# Two helices and a tail against a Psychromonas N-acetyltransferase

A valine on one helix of this Psychromonas N-acetyltransferase sat at the center of the binding site, with a glutamine, a phenylalanine and a tyrosine from a 64-residue minibinder gathered around it. The structures and binding effects described here are a prediction model's best guesses, and none was measured.

The target: MLQLLKAKAYELKKLADFYAVCGYGGTFNSDDTVFYILQDNKLCAVVRIASEQGIPVLRGMQVLPHLRGQHIGKELLKYMMSKLSPNQLPCYCLPHSHLINFYGEAGFVIAEPSNTPEFLIKRKQSYLQQGLKIELMVKN

The starting binder: MLSEEEKRRLARELIARMRSLKGEELQRFFADQLDLIYEVMTEEEKREFMREYRKKIPPSKDNP

Co-folded model of the target and the binder:
């Protein structure tokens, strides 16, 4: 049974340790909005919305490795999108190119450069210069 | 309700078990025991656990 939840402040330390479970080097700032899934009362997936220069940016979608391919990440993304407040839109993400369809199913589209904050455009350029295949997407 | 003596014993057992595991089996163990770790371990014991865990499961960089 999946439970989809929005994190309270006192849960963030344990949720950050879940990133360590997954081998992911991210963490949380106090202003982050964090969502997670319990499967049979056990933590199995986490994601966050960071505020970067006042801009909402989706980061840190992590699902336990042995549970990947079971649509858990899709359910978490759908839940998070249903819970955003109006001031958390537009929301951006910079996924690897092979994940475009995953985020597209949640309403993200390729961001128009003319309507996109400059720091995110530069971040994508930096990743491309490192040889990564990264796309910049937005949900309005 | 767990006594302090029981908590110290459980913490030692959790650390010993973590040391005996690797890879995906270790990740599953940590996930399964995360609530118990937070219930029974002192902050020093959690730091020891995490220090050794990260040697076995090194963190990647943050996603783009």
């Amino acid at each position: 049974m999946l439970q989809l939840l929005k994190a309270k402040a006192y849960e963030l330390k344990k949720l950050a340790d879940f990133y360590a479970v997954c081998g992911y080097g991210g963490t949380f700032n106090s202003d982050d909005t964090v969502f997670y899934i319990l499967q049979d009362n056990k933590l199995c997936a986490v994601v966050r919305i960071a505020s970067e220069q006042g801009i909402p940016v989706l980061r840190g979608m992590q699902v336990l490795p042995h549970l990947r391919g079971q649509h858990i990440g899709k359910e978490l993304l759908k839940y998070m999108m249903s819970k955003l407040s109006p001031n958390q839109l537009p929301c951006y993400c910079l996924p690897h190119s092979h994940l475009i369809n995953f985020y597209g199913e949640a309403g993200f589209v390729i961001a128009e450069p003319s309507n996109t904050p400059e720091f995110l455009i530069k971040r994508k350029q930096s990743y491309l210069q490192q040889g990564l295949k990264i796309e910049l997407m937005v949900k309005n | 309700m767990l006594s302090e003596e029981e908590k110290r014993r459980l913490a030692r057992e959790l650390i010993a078990r973590m040391r005996s595991l690797k890879g995906e089996e270790l990740q599953r163990f940590f996930a399964d025991q995360l609530d118990l770790i937070y219930e029974v371990m002192t902050e020093e014991e959690k730091r020891e656990f995490m220090r050794e865990y990260r040697k076995k499961i090194p963190p990647s960089k943050d996603n783009p």

That valine was the target's Val21. The binder's second and third helices lay against it and the nearby Lys13, Lys14 and Asp17, while its C-terminal tail ran past the target's Gly23 and Tyr24 toward Ile134. Each variant was made from the best design so far, called the parent, and compared with it. Mutations always refer to the binder.

## The second helix and the tail

The first variant, D32Q/P59T, changed Asp32 in the second helix, which grazed the target's Lys42, and Pro59 in the tail, which brushed the target loop from Gly23 to Gly25. The pair was predicted to leave affinity about as it was, and was not kept. Gln32 hydrogen-bonded to Lys42 through its backbone, Thr59 stayed at the fringe, and the binder's Tyr53 lost contact with the target's Ala20. Neither new side chain found much to do.

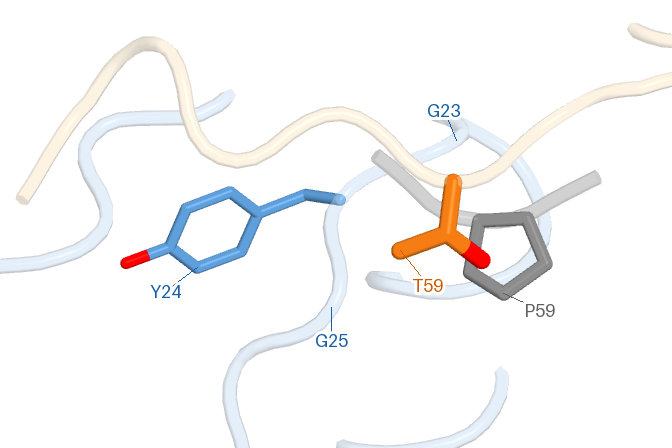
P59T beside the target's Gly23, Tyr24 and Gly25, with the old side chain in gray, the new one in orange and target residues in blue. Each close-up shows one of several predicted models, with close polar atoms joined by dashes; the discussion ignores those that don't recur across predictions.

A31Q lengthened a second-helix alanine that rested against the target's Leu64. Grafting it onto the parent loosened the modelled grip. Gln31 still touched Leu64 and added a hydrogen bond to the backbone of the target's Leu43, so the loss was not a matter of missing contacts. Perhaps a long polar side chain was awkward to fit where a methyl group had sufficed.

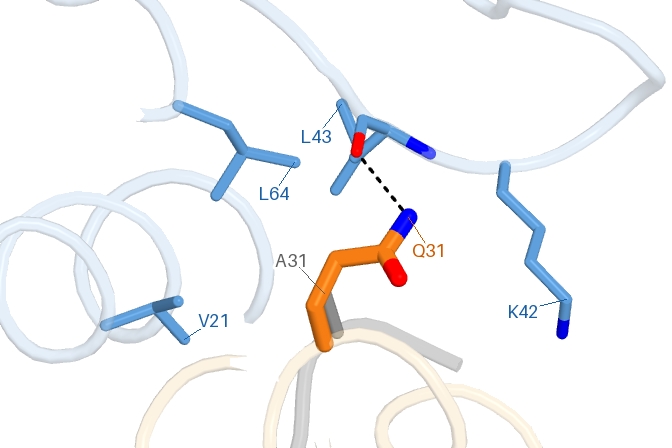
A31Q with the target's Val21, Lys42, Leu43 and Leu64.

S60R replaced a tail serine that bonded to the backbone of the target's Gly23 through both its main chain and its hydroxyl. The model suggested that recognition hardly changed, and the serine stayed. Arg60 bonded to the target backbone at Cys22, Gly23 and Gly25, lay against Tyr24 and reached the target's Gln62. It also came near the target's Arg68, where repulsion between like charges may have cancelled the gains.

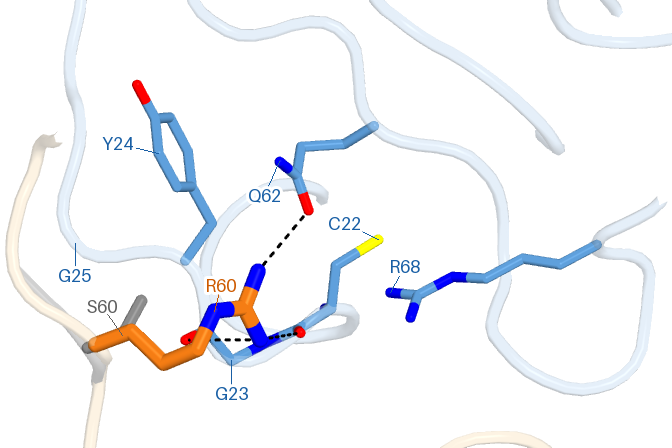
S60R with the target's Cys22 to Gly25, Gln62 and Arg68.

P64I changed the binder's last residue, a proline leaning on the target's Ile134. Given this mutation, the variant was expected to surpass the parent, and it became the new one. Ile64 nestled against the target's His96, Tyr127 and Ile134 and formed a main-chain hydrogen bond with Gly60. Isoleucine offers a branched hydrophobic side chain and the backbone NH that proline lacks, and both probably helped anchor the tail.

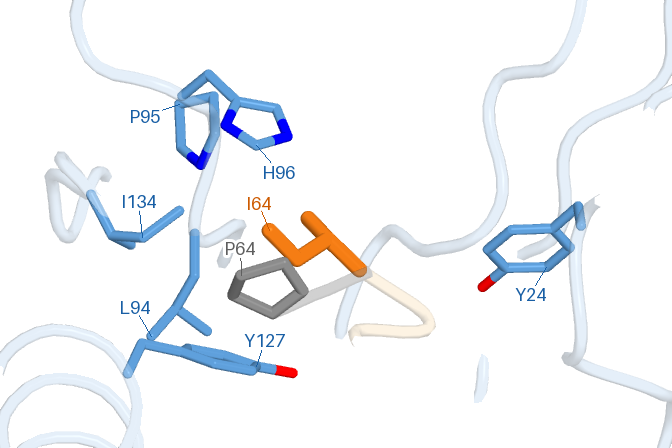
P64I among the target's Tyr24, Leu94, Pro95, His96, Tyr127 and Ile134.

## The helices around the target's Asp17

L34M altered a second-helix leucine that lay along the target's Lys14. Judged against the parent, it conferred no real change in predicted binding and was left out. Met34 also reached the target's Asp17 and Phe18, but its extra flexibility may have offset the wider contact. Either hydrophobic side chain seemed to serve.

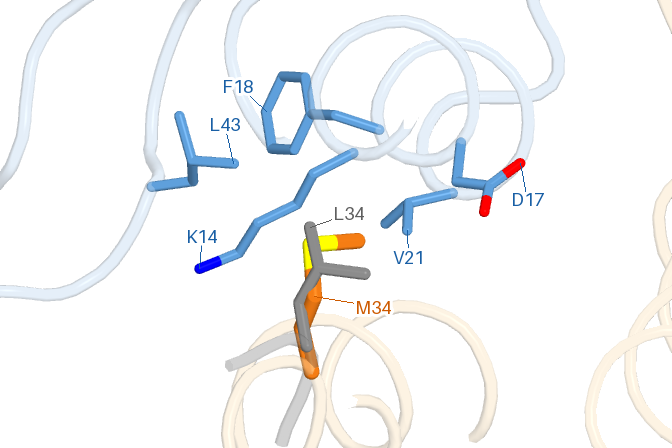
L34M with the target's Lys14, Asp17, Phe18, Val21 and Leu43.

M50A shortened a third-helix methionine that only skimmed the target's Asp17 and Ala20. Predicted affinity weakened. Ala50 made no lasting contact, and the binder's Gln27 and Tyr53 lost their close fit with the target's Val21 and Ala20, respectively. The methionine may have been bracing the residues around it, a role its own light contact would not reveal.

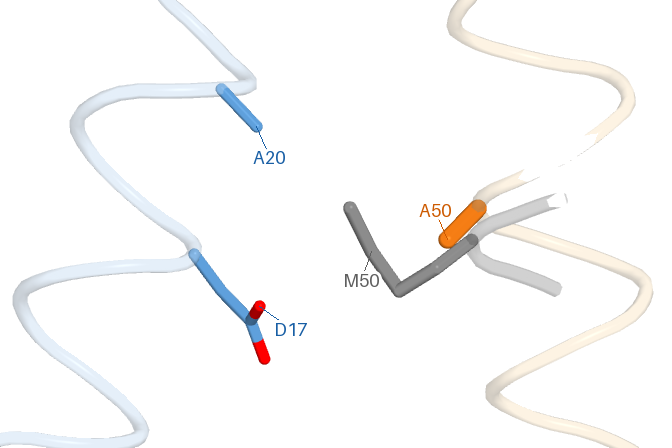
M50A opposite the target's Asp17 and Ala20.

## The tail's polar residues

D62Q/N63Y changed neighboring tail positions. The backbone of Asp62 bonded to the target's Tyr127. Asn63 used its backbone to bond to the target's Tyr24 and Arg59, and its side chain to bond to the main chain of Gly25 and Gly26. Adding both mutations loosened the computed grip. Gln62 merely grazed the target's Tyr24 and His96, and Tyr63 retained only the Arg59 bond. A bulky ring probably could not stand in for a small amide against that glycine-rich loop, though the two mutations could not be judged separately.

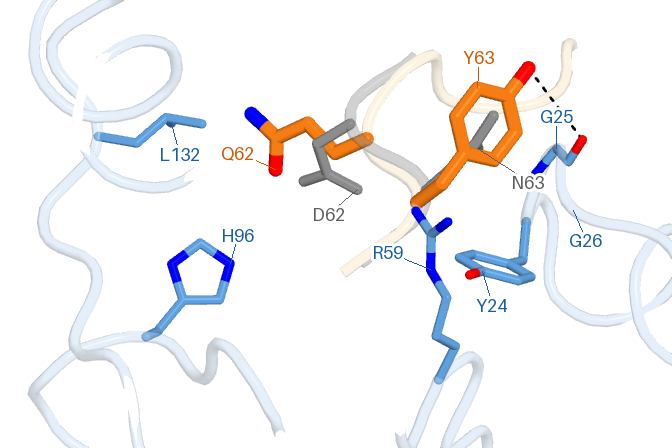
D62Q/N63Y with the target's Tyr24, Gly25, Gly26, Arg59, His96 and Leu132.

D62N then changed only the aspartate, whose backbone bonded to the target's Tyr127. The model suggested little effect on recognition, so the parent stood. Asn62 traded that bond for contact with the target's Leu132. The negative charge appeared dispensable, which cast some suspicion on N63Y in the previous variant without clearing D62Q.

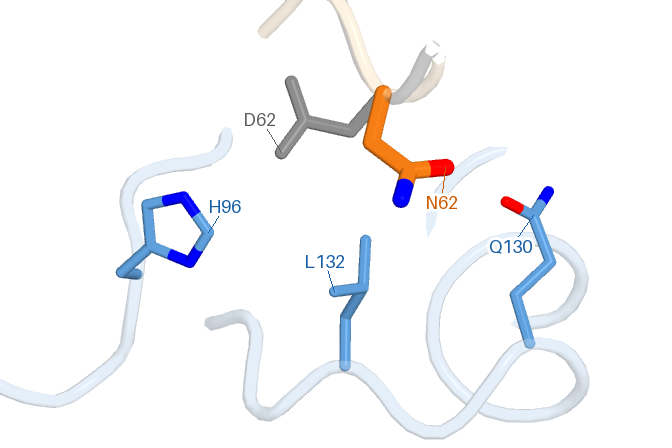
D62N near the target's His96, Gln130 and Leu132.

## Beside the target's Lys14 and Val21

D35N/Y53F put a mutation in each interface helix. Asp35 formed a salt bridge with the target's Lys14, while Tyr53 covered the target's Ala20 and Val21 and hydrogen-bonded to the Val21 backbone. With both mutations, the variant was expected to outdo the parent, and it took over. Asn35 hydrogen-bonded to Lys14 and to the backbone of the target's Asn41. Phe53 kept the ring contacts without the hydroxyl bond, and the binder's Met50 settled against the target's Asp17. An amide can donate a bond to a backbone carbonyl where a carboxylate cannot, and phenylalanine suits a nonpolar patch, so either mutation could have been responsible.

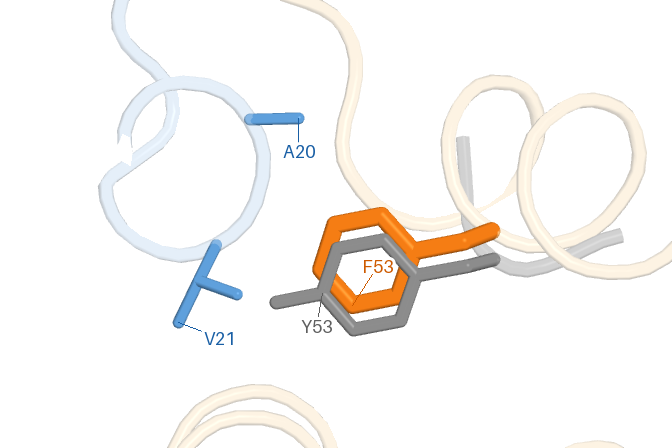
Y53F against the target's Ala20 and Val21.

## The target's glycine-rich loop and His66

S60L returned to the serine that held the backbone of the target's Gly23. Compared with the parent, it conferred diminished binding in the prediction. Leu60 kept the main-chain bond but had no polar group to replace the hydroxyl. Since arginine had been tolerated on an earlier parent, size was probably less of a problem than losing the side chain's bond to the loop.

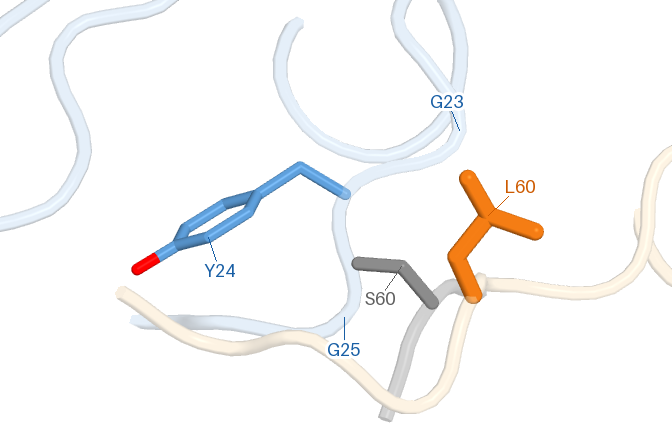
S60L beside the target's Gly23, Tyr24 and Gly25.

E24F placed an aromatic ring in the second helix, where Glu24 lightly touched the target's Pro65 and His66. Predicted affinity fell sharply. Phe24 found no steady partner, and the binder's Gln27, Asp62 and Asn63 each lost a contact, with the target's Val21, His96 and Gly25 respectively. Changes as distant as the tail suggested that the whole binder had shifted, but the local contacts did not explain why.

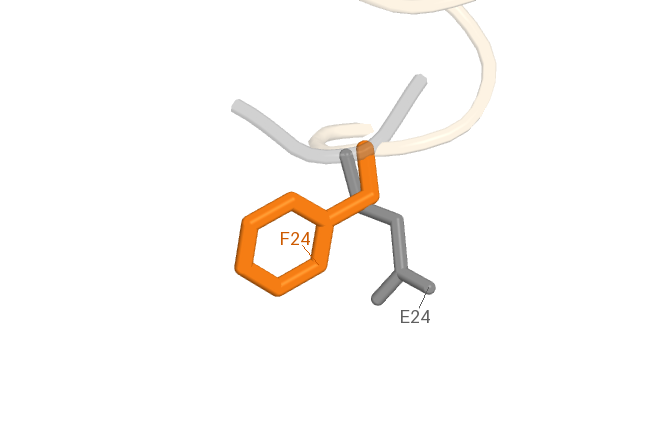
E24F, with the old binder overlaid on the new pose and no target residue near enough to draw.

S60N/N63K changed both Ser60, bonded to the target's Gly23, and Asn63, bonded to the target's Tyr24, Gly25, Gly26 and Arg59. Grafting the pair onto the parent weakened its modelled hold. Asn60 kept only the main-chain bond. Lys63 abandoned the asparagine's network, bonding instead to the backbone of the target's Cys22 and lying against Tyr24, close to the like-charged Arg68. The binder's Ile64 also lost its bond to the target's Gly60. Lost bonds and charge repulsion were both plausible causes, and neither mutation could be singled out.

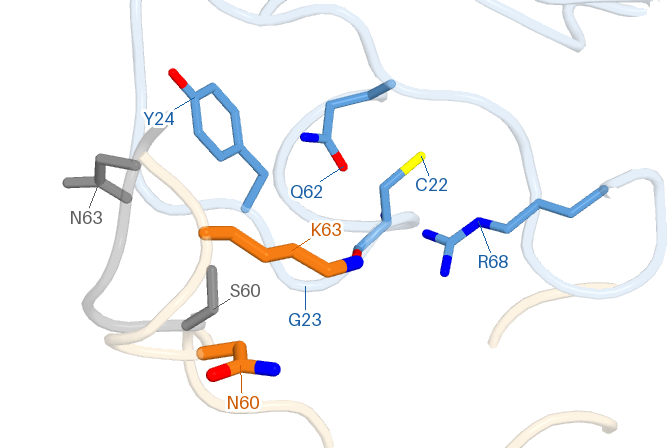
S60N/N63K with the target's Cys22, Gly23, Tyr24, Gln62 and Arg68, the old binder overlaid on the new pose.

R28T shortened a second-helix arginine that lay against the target's His66. The model suggested that this severely hindered recognition. Yet Thr28 still touched His66 and even hydrogen-bonded to it, so the contacts left the drop unexplained. Threonine's poor fit in helices was one possibility, and the loss of arginine's length or charge another.

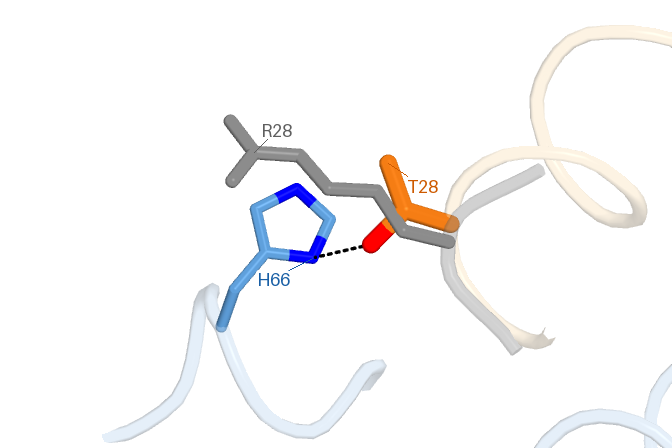
R28T next to the target's His66.

## The helical face from the target's Lys13 to Val21

F30T exchanged a large second-helix ring, which rested on the target's Val21, for a small branched side chain. The resulting variant was expected to bind better than the parent, and replaced it. Thr30 still touched Val21. The binder's Glu24 and Gln27 now met the target's Pro65, and Asp32 met Lys42, although Phe53 lost touch with Ala20. Removing bulk may have let the helix seat more closely.

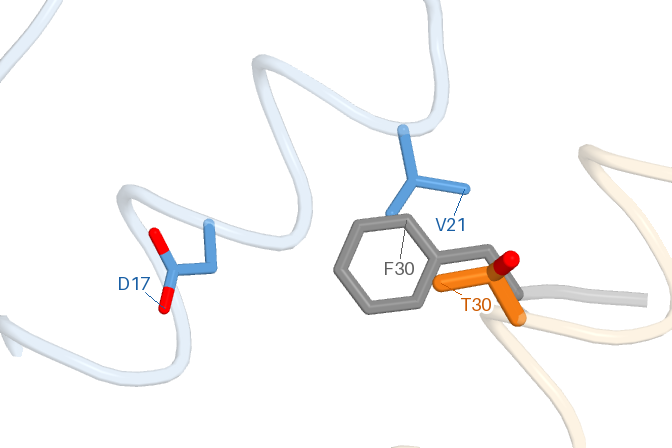
F30T with the target's Asp17 and Val21.

E43D trimmed the third-helix glutamate that formed a salt bridge with the target's Lys13. Set against the parent, it made little difference to computed binding and was not adopted. Asp43 preserved the bridge, suggesting that either acid could reach the lysine.

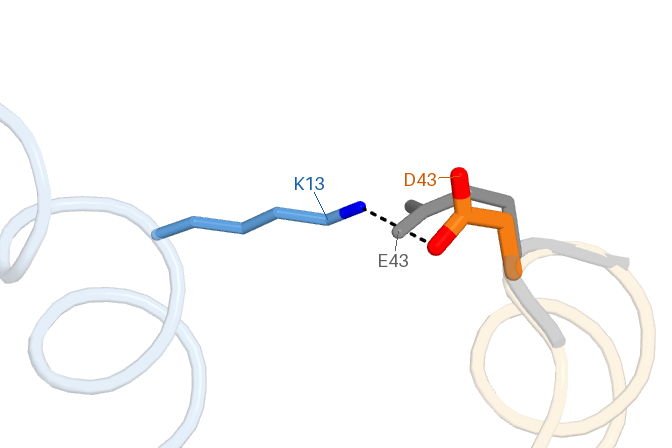
E43D facing the target's Lys13.

Q27A cut back a second-helix glutamine that fitted between the target's Val21 and Pro65 and hydrogen-bonded to the Val21 backbone. Affinity was predicted to weaken. Ala27 hardly reached Val21, and the binder's Glu24 lost its contact with Pro65. The glutamine's length and amide had probably helped tie the helix to both parts of the site.

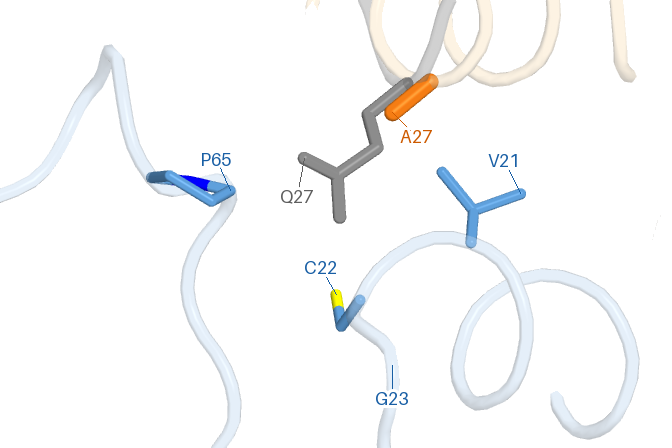
Q27A with the target's Val21, Cys22, Gly23 and Pro65.

## The whole interface

The best design carried F30T/D35N/Y53F/P64I. It was predicted to bind far better than the starting binder, with a confidently modelled interface.

Its sequence: MLSEEEKRRLARELIARMRSLKGEELQRFTADQLNLIYEVMTEEEKREFMREFRKKIPPSKDNI

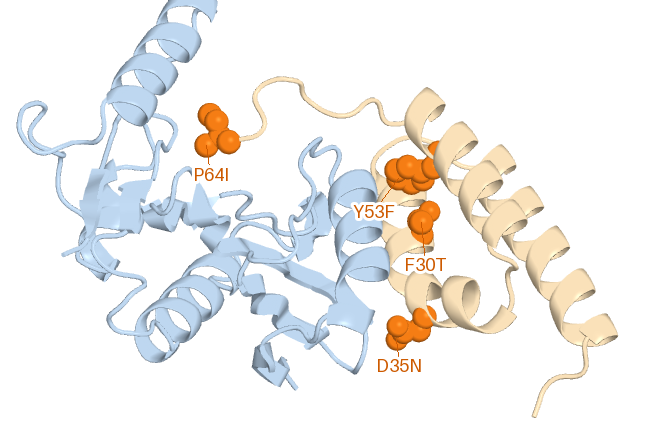
The final complex, with the target in pale blue, the binder in pale orange and side chains that differ from the start as orange spheres.

Around the target's Val21, the predictions favored a close fit without excess bulk: glutamine at binder position 27, threonine at 30 and alanine at 31, with Met50 alongside and a hydrophobic residue at 34. Asn35 and Phe53 were favored as a pair. An acid at 43 faced the target's Lys13, and Tyr38, never varied, spanned the target's Lys13, Lys14 and Asp17.

In the tail, they favored side chains that hydrogen-bond to the backbone of the glycine-rich loop, as Ser60 and Asn63 did, followed by a hydrophobic Ile64 against the target's His96, Tyr127 and Ile134. Position 62 accepted aspartate or asparagine.

The predictions argued against leucine at 60, glutamine at 31 and alanine at 27 or 50, and positive charge near the target's Arg68 brought no net gain. Above all, they favored leaving Glu24 and Arg28 in place beside the target's Pro65 and His66, where phenylalanine and threonine, respectively, cost far more than the modest contacts would have suggested.